The target is a YmaF family protein from Bacillota.

Target sequence: MDSYRGRYPYRRNHIHEYEGATTFNDGHIHRYKGYTGRPIPTGAGHVHYYRGYTTLNDRHRHEYYGYTSVPIPVPGGHIHYINGRTTYVDGHIHRYEDRVSQQIYR

Starting minibinder sequence: GEEEEELSEKEAIREHAGIARADLALALGLSSKEAVDPDSEFGRRFQAAHDKLMKKDFKSEREMRRAIRRMKRRILKALQ

Here is the predicted structure of the unmutated complex.
């Protein structure tokens, strides 16, 4: 009895905030900060999409984007991991790995 | 309470592609860590496909879902 699940209300429940620094590559780092999108339901719970741009360092910035891990339970809610690569700009990329905040309800 | 919202075209792509990503990770038997690893063959292939999907201007939701289904098939075939 699944014919009525095309529009799933859980995706308006919450988002997460993240911030951090990339790996050191090509003689510098970048910082990043942002918010994920709303929940995307999966068989193992949910994930979130995220995207953004790094800070301007060494006269350039990188775009980054991806999907979080599934939820990781913590007291009071859950968090997710992010792990990814930036876009290739100015001859290099950076990597990032971080935790997002607990859920932020809107 | 919680009302359904109409998704923008880009949000719809992200949502359907995200579900497809989870389906692929399951079908390929990936652990949670492997599924988010950007340097894995899966990570590289999915990211390249996702980038292409985000650049397309789909004429309908049906066209978008078909493109994502083809992407799933290609990645599964390449990594099975």
């Amino acid at each position: 009895m699944d014919s009525y699940r095309g529009r799933y209300p859980y995706r308006r429940n919450h988002i997460h905030e993240y911030e951090g620094a990339t790996t050191f590559n090509d003689g510098h780092i970048h910082r990043y900060k942002g918010y994920t999108g709303r929940p995307i339901p999966t068989g193992a719970g949910h994930v979130h999409y995220y995207r953004g741009y790094t800070t301007l360092n060494d006269r350039h910035r990188h775009e980054y984007y991806g999907y979080t891990s599934v939820p990781i339970p913590v007291p009071g809610g859950h968090i997710h991991y992010i792990n990814g690569r930036t876009t290739y700009v100015d001859g290099h990329i950076h990597r990032y790995e971080d935790r997002v905040s607990q859920q932020i309800y809107r | 309470g919680e009302e359904e919202e109409e998704l923008s075209e880009k949000e719809a792509i992200r949502e359907h592609a995200g579900i497809a990503r989870a389906d692929l990770a399951l079908a390929l038997g990936l652990s949670s860590k492997e599924a988010v690893d950007p340097d894995s063959e899966f990570g590289r292939r999915f990211q390249a496909a996702h980038d292409k999907l985000m650049k397309k201007d789909f004429k309908s939701e049906r066209e978008m879902r078909r493109a994502i289904r083809r992407m799933k098939r290609r990645i599964l075939k390449a990594l099975q």

All structures and binding outcomes here are computed predictions, with no experimental measurement behind them.

Q: Does I19V+A22I make the binder's predicted hold on the target better?

A: No, it is predicted to bind worse. In the starting binder's first helix, I19 rests against target I40 and A22 against target T42. The mutant cannot be placed on the target reliably, so its contacts are unknown. Valine may leave a gap, or isoleucine may crowd a spot suited to alanine, but the effects cannot be separated. The starting design remains the incumbent.

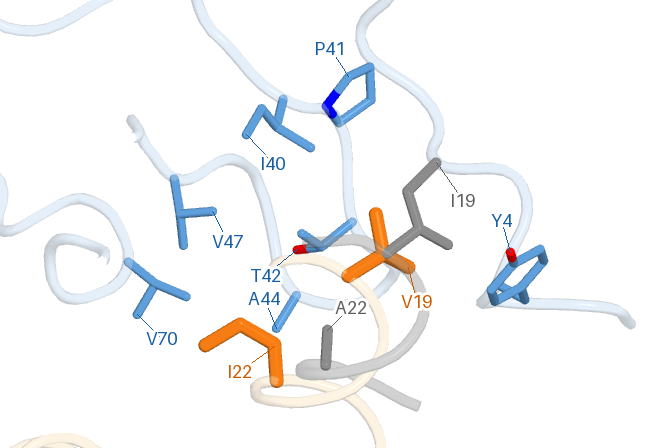
I19V+A22I, with old side chains gray, new ones orange, and target residues, including I40, T42, A44 and V47, blue. These views use one predicted model apiece and draw its polar contacts as dashes; a bond that most other predictions lack is treated as absent in the text.

Q: Is D39S an upgrade?

A: No, a predicted downgrade. From a binder loop, D39 forms salt bridges with target R85 and R95, whereas the serine mutant has no dependable binding arrangement. A neutral hydroxyl is probably a poor substitute for a negative charge beside these arginines. D39 stays.

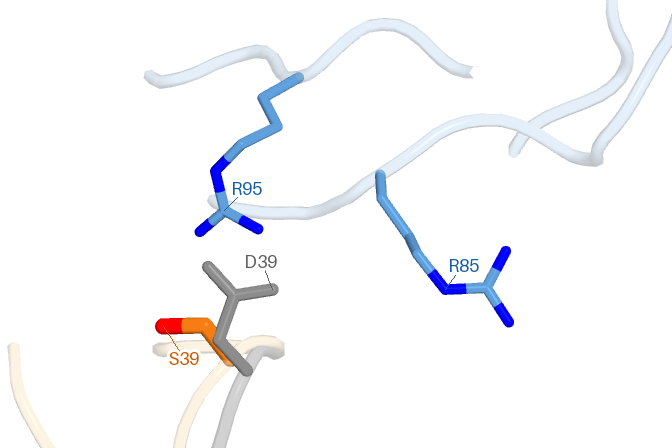
D39S beside target R85 and R95.

Q: Does E15Y reduce the binder's predicted affinity for the target?

A: No, it raises it in the model. E15, in the binder's first helix, lies against target I40 alone. Tyrosine spreads across target Y8, P9, Y10, I40 and P41 and hydrogen-bonds to the backbone of P9, suggesting that this aromatic, proline-rich patch prefers a broad ring to an acid. The binder also shifts: its E2, E5 and E6 gain contact with target P9, Y10 and R5, respectively, while its G18 loses a backbone hydrogen bond to target Y67. This mutant becomes the incumbent.

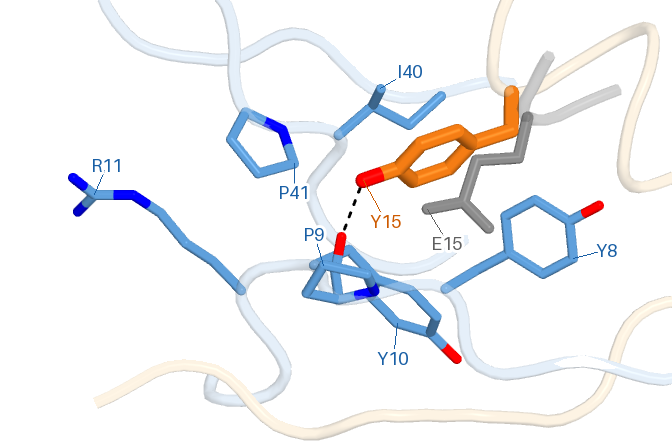
E15Y among target Y8, P9, Y10, I40 and P41.

Q: Is D37Q harmful or helpful to the complex with the target?

A: Neither; the prediction is roughly neutral. Binder loop residue 37 only grazes target N83, whether as aspartate or as the longer, uncharged glutamine, so little seems to depend on it. Elsewhere, binder K33 comes near the similarly charged target R99. The change is not kept.

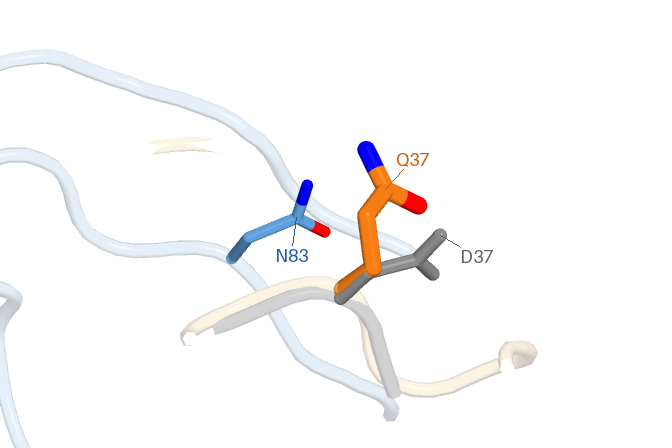
D37Q next to target N83.

Q: Does E3Q+L7H+R21A+E61D improve predicted binding?

A: No, it stays about the same in the model. In the incumbent, strand residue E3 pairs its backbone with target Y10, and loop residue L7 leans on target Y8. Binder R21, in the first helix, lies against target Y67 and hydrogen-bonds to the backbone of Y67 and T68. Binder E61, in the fourth helix, touches target Y4 and Y8 and hydrogen-bonds to the latter. The mutant shifts, none of the changed residues keeps a lasting contact, and binder E2 and E5 lose contacts too. Why these losses cost so little is unclear. The incumbent stands.

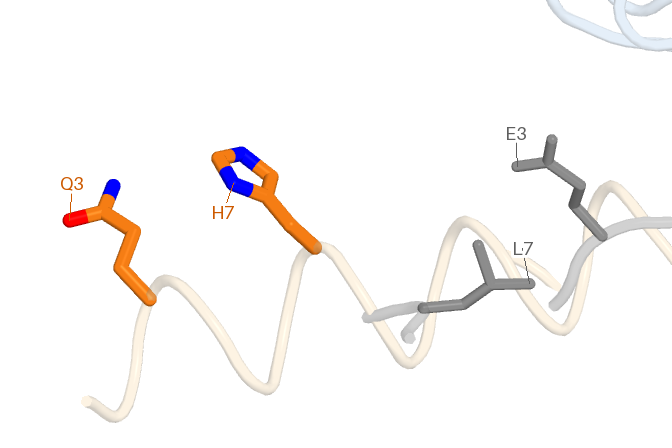
E3Q and L7H, with the old binder superimposed on the new pose and no target residue near enough to draw.

Q: Is A22L an upgrade?

A: No, a large predicted downgrade. The methyl group of binder A22 sits against target T42, and with leucine there the model finds no convincing complex. Along with the earlier mutant containing A22I, this suggests too little room for a larger side chain, even a hydrophobic one. Alanine is retained.

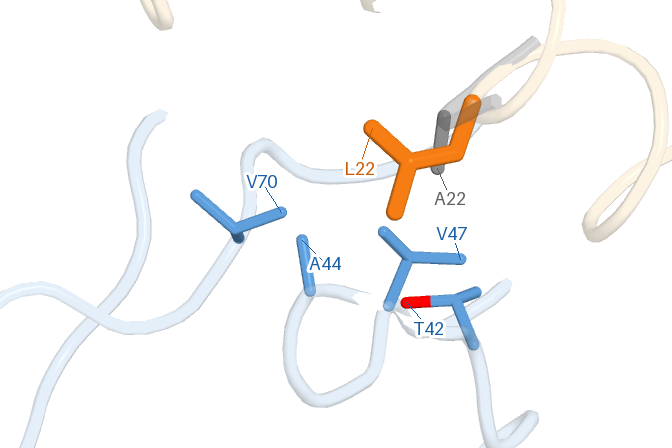
A22L with target T42, A44, V47 and V70.

Q: Does E2R+E3D+E5M+D39L reduce predicted affinity?

A: Yes, computed affinity falls. Along the incumbent's N-terminal strand, E2 touches target P9 and Y10, and E3 pairs its backbone with target Y10. Binder E5 pairs with target Y8, rests on target Y10 and forms a salt bridge with target R38. In the mutant, R2 and D3 lack stable contacts, M5 only brushes target R38 and P39, and E6 and A12 lose contacts too. Binder L39 lies against target R85 and R95 but cannot form salt bridges. Lost strand pairing and lost acids are both plausible causes, and none of these changes is kept.

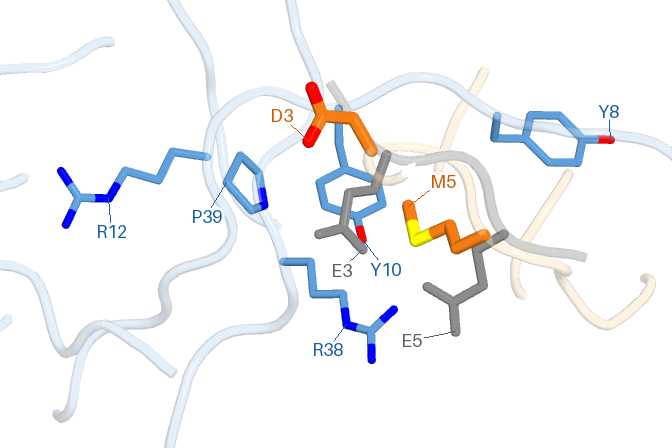
E3D and E5M near target Y8, Y10, R12, R38 and P39.

Q: Is I19W harmful or helpful to the complex?

A: Very harmful, by prediction. Binder I19 makes a hydrophobic contact with target I40, while the tryptophan mutant yields no trustworthy docked structure. The bulky indole probably cannot fit where the first helix meets the target. I19 stays.

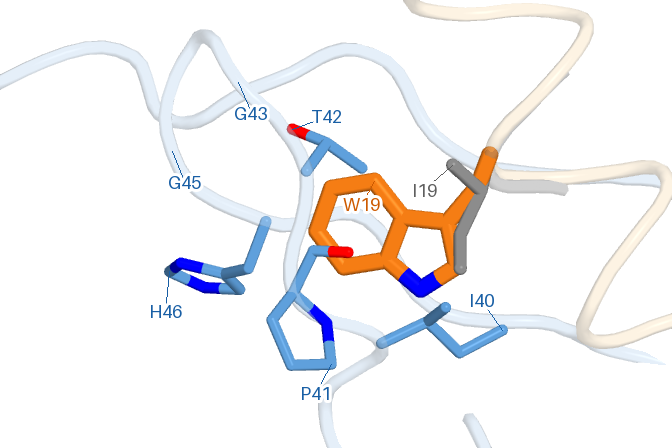
I19W superimposed on the earlier design's pose, near target I40, P41, T42 and H46.

Q: Does G18A make the binder bind better in the model?

A: No, predicted binding is far worse. G18, in the binder's first helix, lightly touches target V47 and Y67, and the alanine mutant has no reliable placement. Alanine usually stabilizes a helix relative to glycine, but this helix seems to approach the target so closely that even a methyl group intrudes. Glycine is retained.

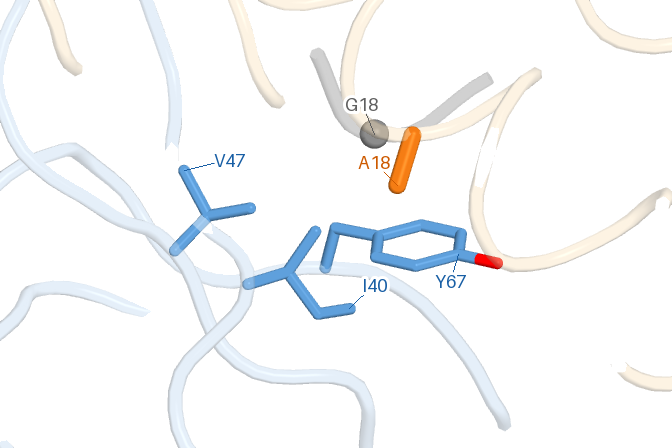
G18A with target I40, V47 and Y67.

Q: Is Q47R an upgrade?

A: Yes, a predicted upgrade. Q47, in the binder's third helix, hardly reaches target Y65. Arginine both lies against that tyrosine and hydrogen-bonds to it, so its greater reach and flat, hydrogen-donating tip likely account for the gain. Elsewhere, binder E4 gains a salt bridge with target R5, while binder E6 and A12 lose some packing and Y15 loses its hydrogen bond to target P9. Q47R joins E15Y in the incumbent.

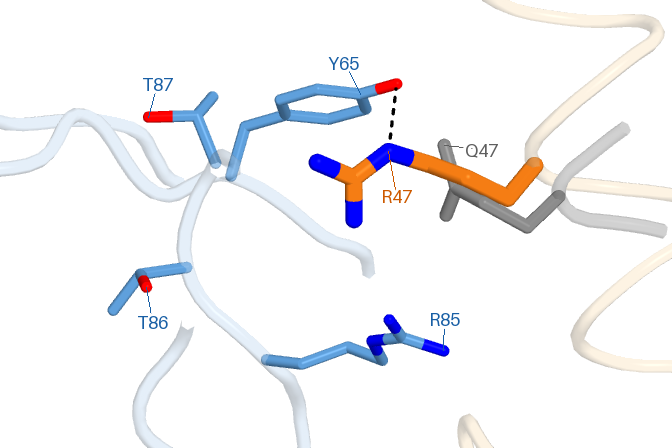
Q47R beside target Y65, R85, T86 and T87.

Q: Does S32A reduce the binder's predicted affinity?

A: No, computed affinity is about unchanged. S32, in the binder's second helix, skims target S69 and V70, whereas alanine settles against target Y81. A methyl group suits an aromatic neighbor, but the contact is apparently too modest to matter. The incumbent keeps serine.

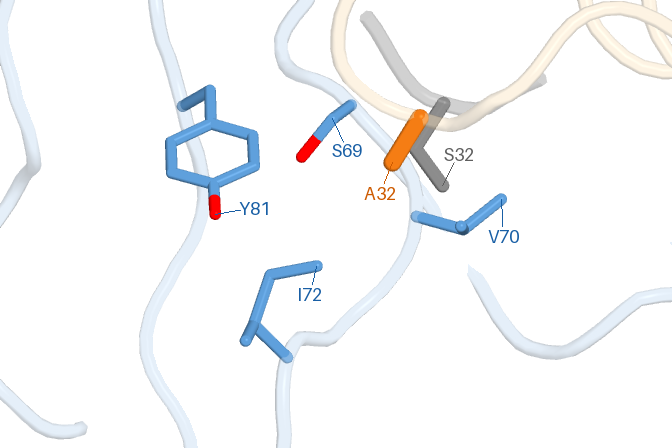
S32A among target S69, V70, I72 and Y81.

Q: Is D37N harmful or helpful to the complex?

A: Neither; it is predicted to be roughly neutral. Asparagine keeps aspartate's size and its glancing contact with target N83, while binder E4 picks up a salt bridge with target R7. As with D37Q, the charge at this loop position appears dispensable. The incumbent is unchanged.

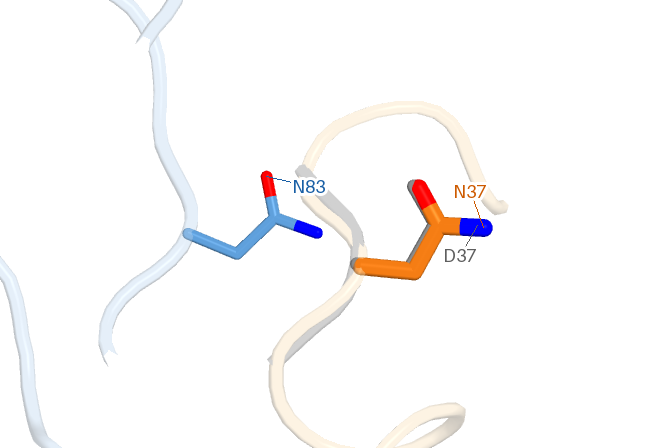
D37N next to target N83.

Q: Does R14K strengthen predicted binding?

A: No, the mutant is expected to bind far worse. R14, in the binder's first helix, rests against target Y49 and hydrogen-bonds to it, with a backbone hydrogen bond to target Y67 as well, despite sitting near the positive target R51. With lysine, no credible complex emerges. Since the charge is preserved, arginine's flat guanidinium group and hydrogen-bonding geometry are probably what count. R14 stays.

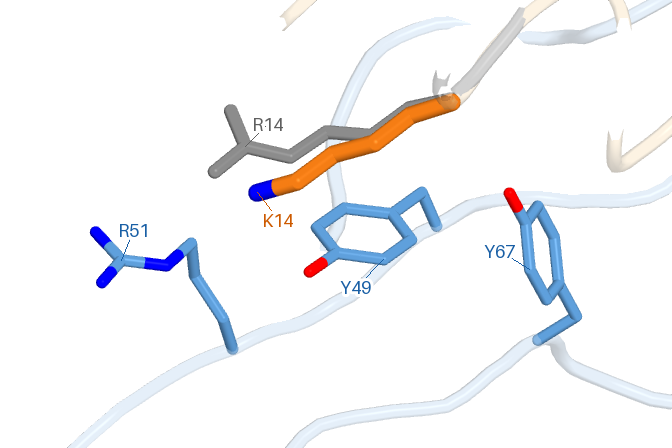
R14K superimposed on the earlier design's pose, with target Y49, R51 and Y67.

Q: Is R21F+L24I an upgrade?

A: Yes, a large predicted upgrade. Both changes are in the binder's first helix. F21 lies against target Y67, as arginine did, while position 24 has no lasting target contact before or after. The binder's N-terminal contacts also rearrange: E4 moves from target R5 to R7, E6 hydrogen-bonds to target S3, H16 meets target Y8, and E5 loses its backbone pairing with target G6. Ring-to-ring packing by F21 is a plausible explanation, although I24 could contribute through the binder's own fold. Both changes enter the incumbent.

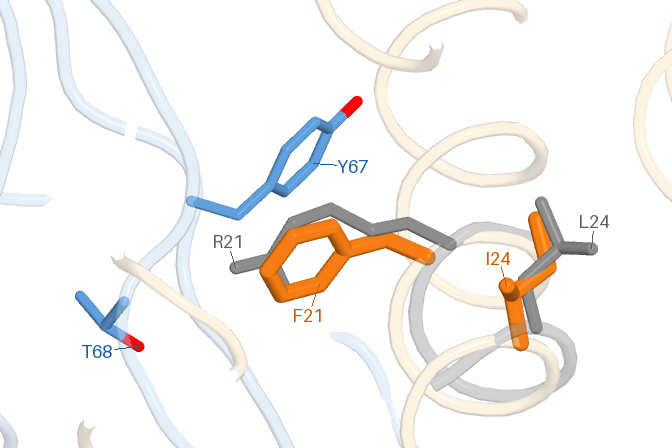
R21F+L24I with target Y67 and T68.

Q: Does L26Q+S32A+D37N+E61P reduce predicted affinity?

A: No, computed affinity rises. In the binder's fourth helix, E61 touches target Y4 and hydrogen-bonds to target Y8, whereas proline nestles against target D2, S3 and Y4. Binder Q26, in the first helix, grazes target A44, where leucine had no regular partner. Binder position 32 still meets target Y81, and position 37 still skims target N83. Binder E3 gains backbone pairing with target Y8 and E4 regains target R5, while binder H16 loses its contact.

S32A and D37N were each neutral in earlier backgrounds, which hints at the other changes. A compact, uncharged proline may suit the neighborhood of target D2 better than an acid, but no mutant isolates it. The whole set is carried forward.

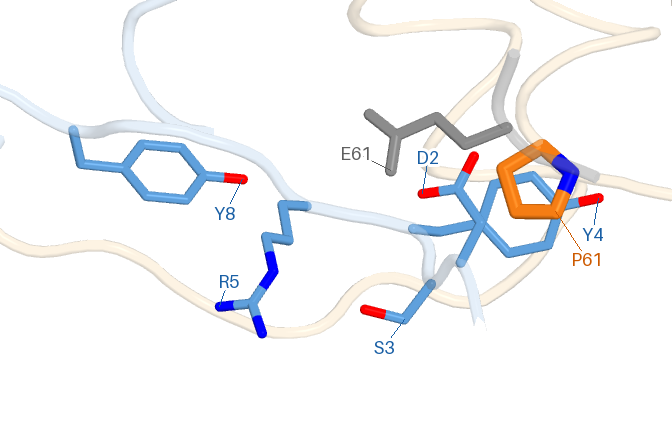
E61P near target D2, S3, Y4, R5 and Y8.

Q: Is A17I+R65I harmful or helpful to the complex?

A: Harmful, according to the prediction. In the binder's first helix, I17 makes fuller contact with target Y67 than alanine does. In its fourth helix, however, replacing R65 removes a salt bridge with target D2, and I65 finds no regular partner. Binder E3 and E4 also lose their links to target Y8 and R5. A looser hold on the target's N-terminal segment may outweigh the gains, which include new contacts by binder F21, D39 and H50, though either change could be responsible. Neither is kept.

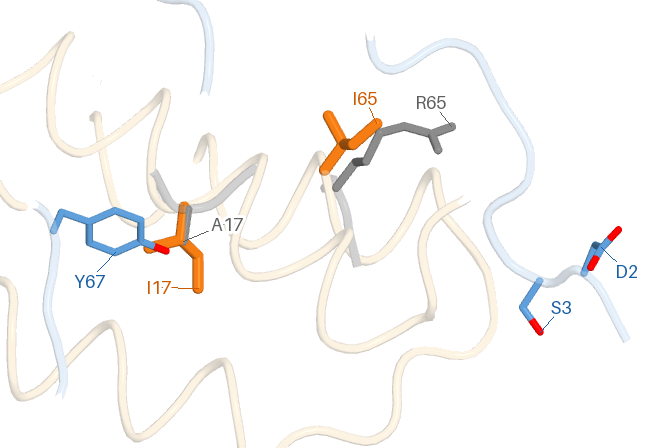
A17I+R65I with target D2, S3 and Y67.

Q: Does V36D make the binder bind better in the model?

A: No, predicted binding is far worse. V36, in the binder's second helix, fits against target T68, S69 and N83. Aspartate still touches the latter two and adds a hydrogen bond to the backbone of target S69, but loses T68. That bond probably cannot repay the cost of partly burying a charge. V36 stays.

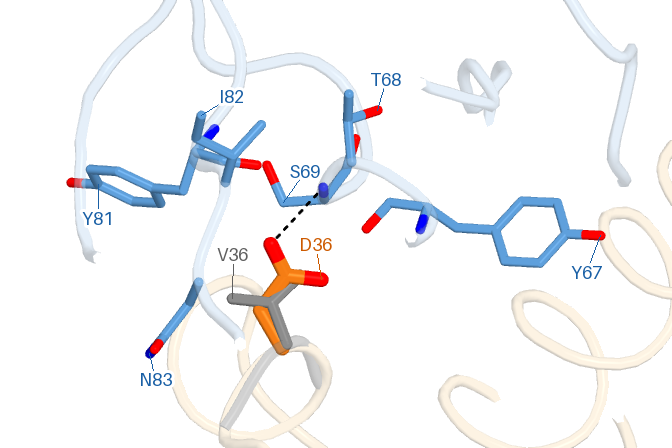
V36D among target T68, S69, Y81 and N83.

The best design overall carries E15Y+R21F+L24I+L26Q+S32A+D37N+Q47R+E61P. It is predicted to bind far better than the starting design, and its interface is modelled with confidence.

Final sequence: GEEEEELSEKEAIRYHAGIAFADIAQALGLSAKEAVNPDSEFGRRFRAAHDKLMKKDFKSPREMRRAIRRMKRRILKALQ

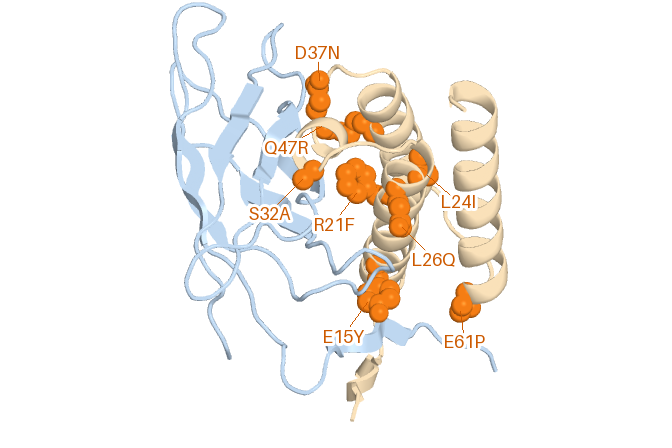
The whole final complex, with the target pale blue, the binder pale orange, and side chains that differ from the start as orange spheres.

The predictions favor a binder whose first helix fits closely against the target: arginine at 14 for target Y49, tyrosine at 15 beside target I40 and P41, glycine at 18 near target Y67, isoleucine at 19 on target I40, and alanine at 22 on target T42. Phenylalanine at 21, against target Y67, is favored in combination with I24.

Beyond that helix, they favor valine at binder position 36, an acid at 39 for target R95, and arginine at 47 for target Y65. Binder F46, H50 and D51 also engage target Y67 or Y65, although alternatives there are untested. The target's N-terminal segment is held by an acidic binder strand that pairs with its backbone and complements its R5 and R7, together with binder P61 and R65 near target D2. Binder positions 32 and 37 tolerate the mild changes tried.

The predictions argue against adding bulk at binder positions 18, 19 or 22, substituting lysine at 14, placing an acid at 36, or removing the acid at 39. Less directly, they also caution against stripping charge from the binder's strand or from position 65.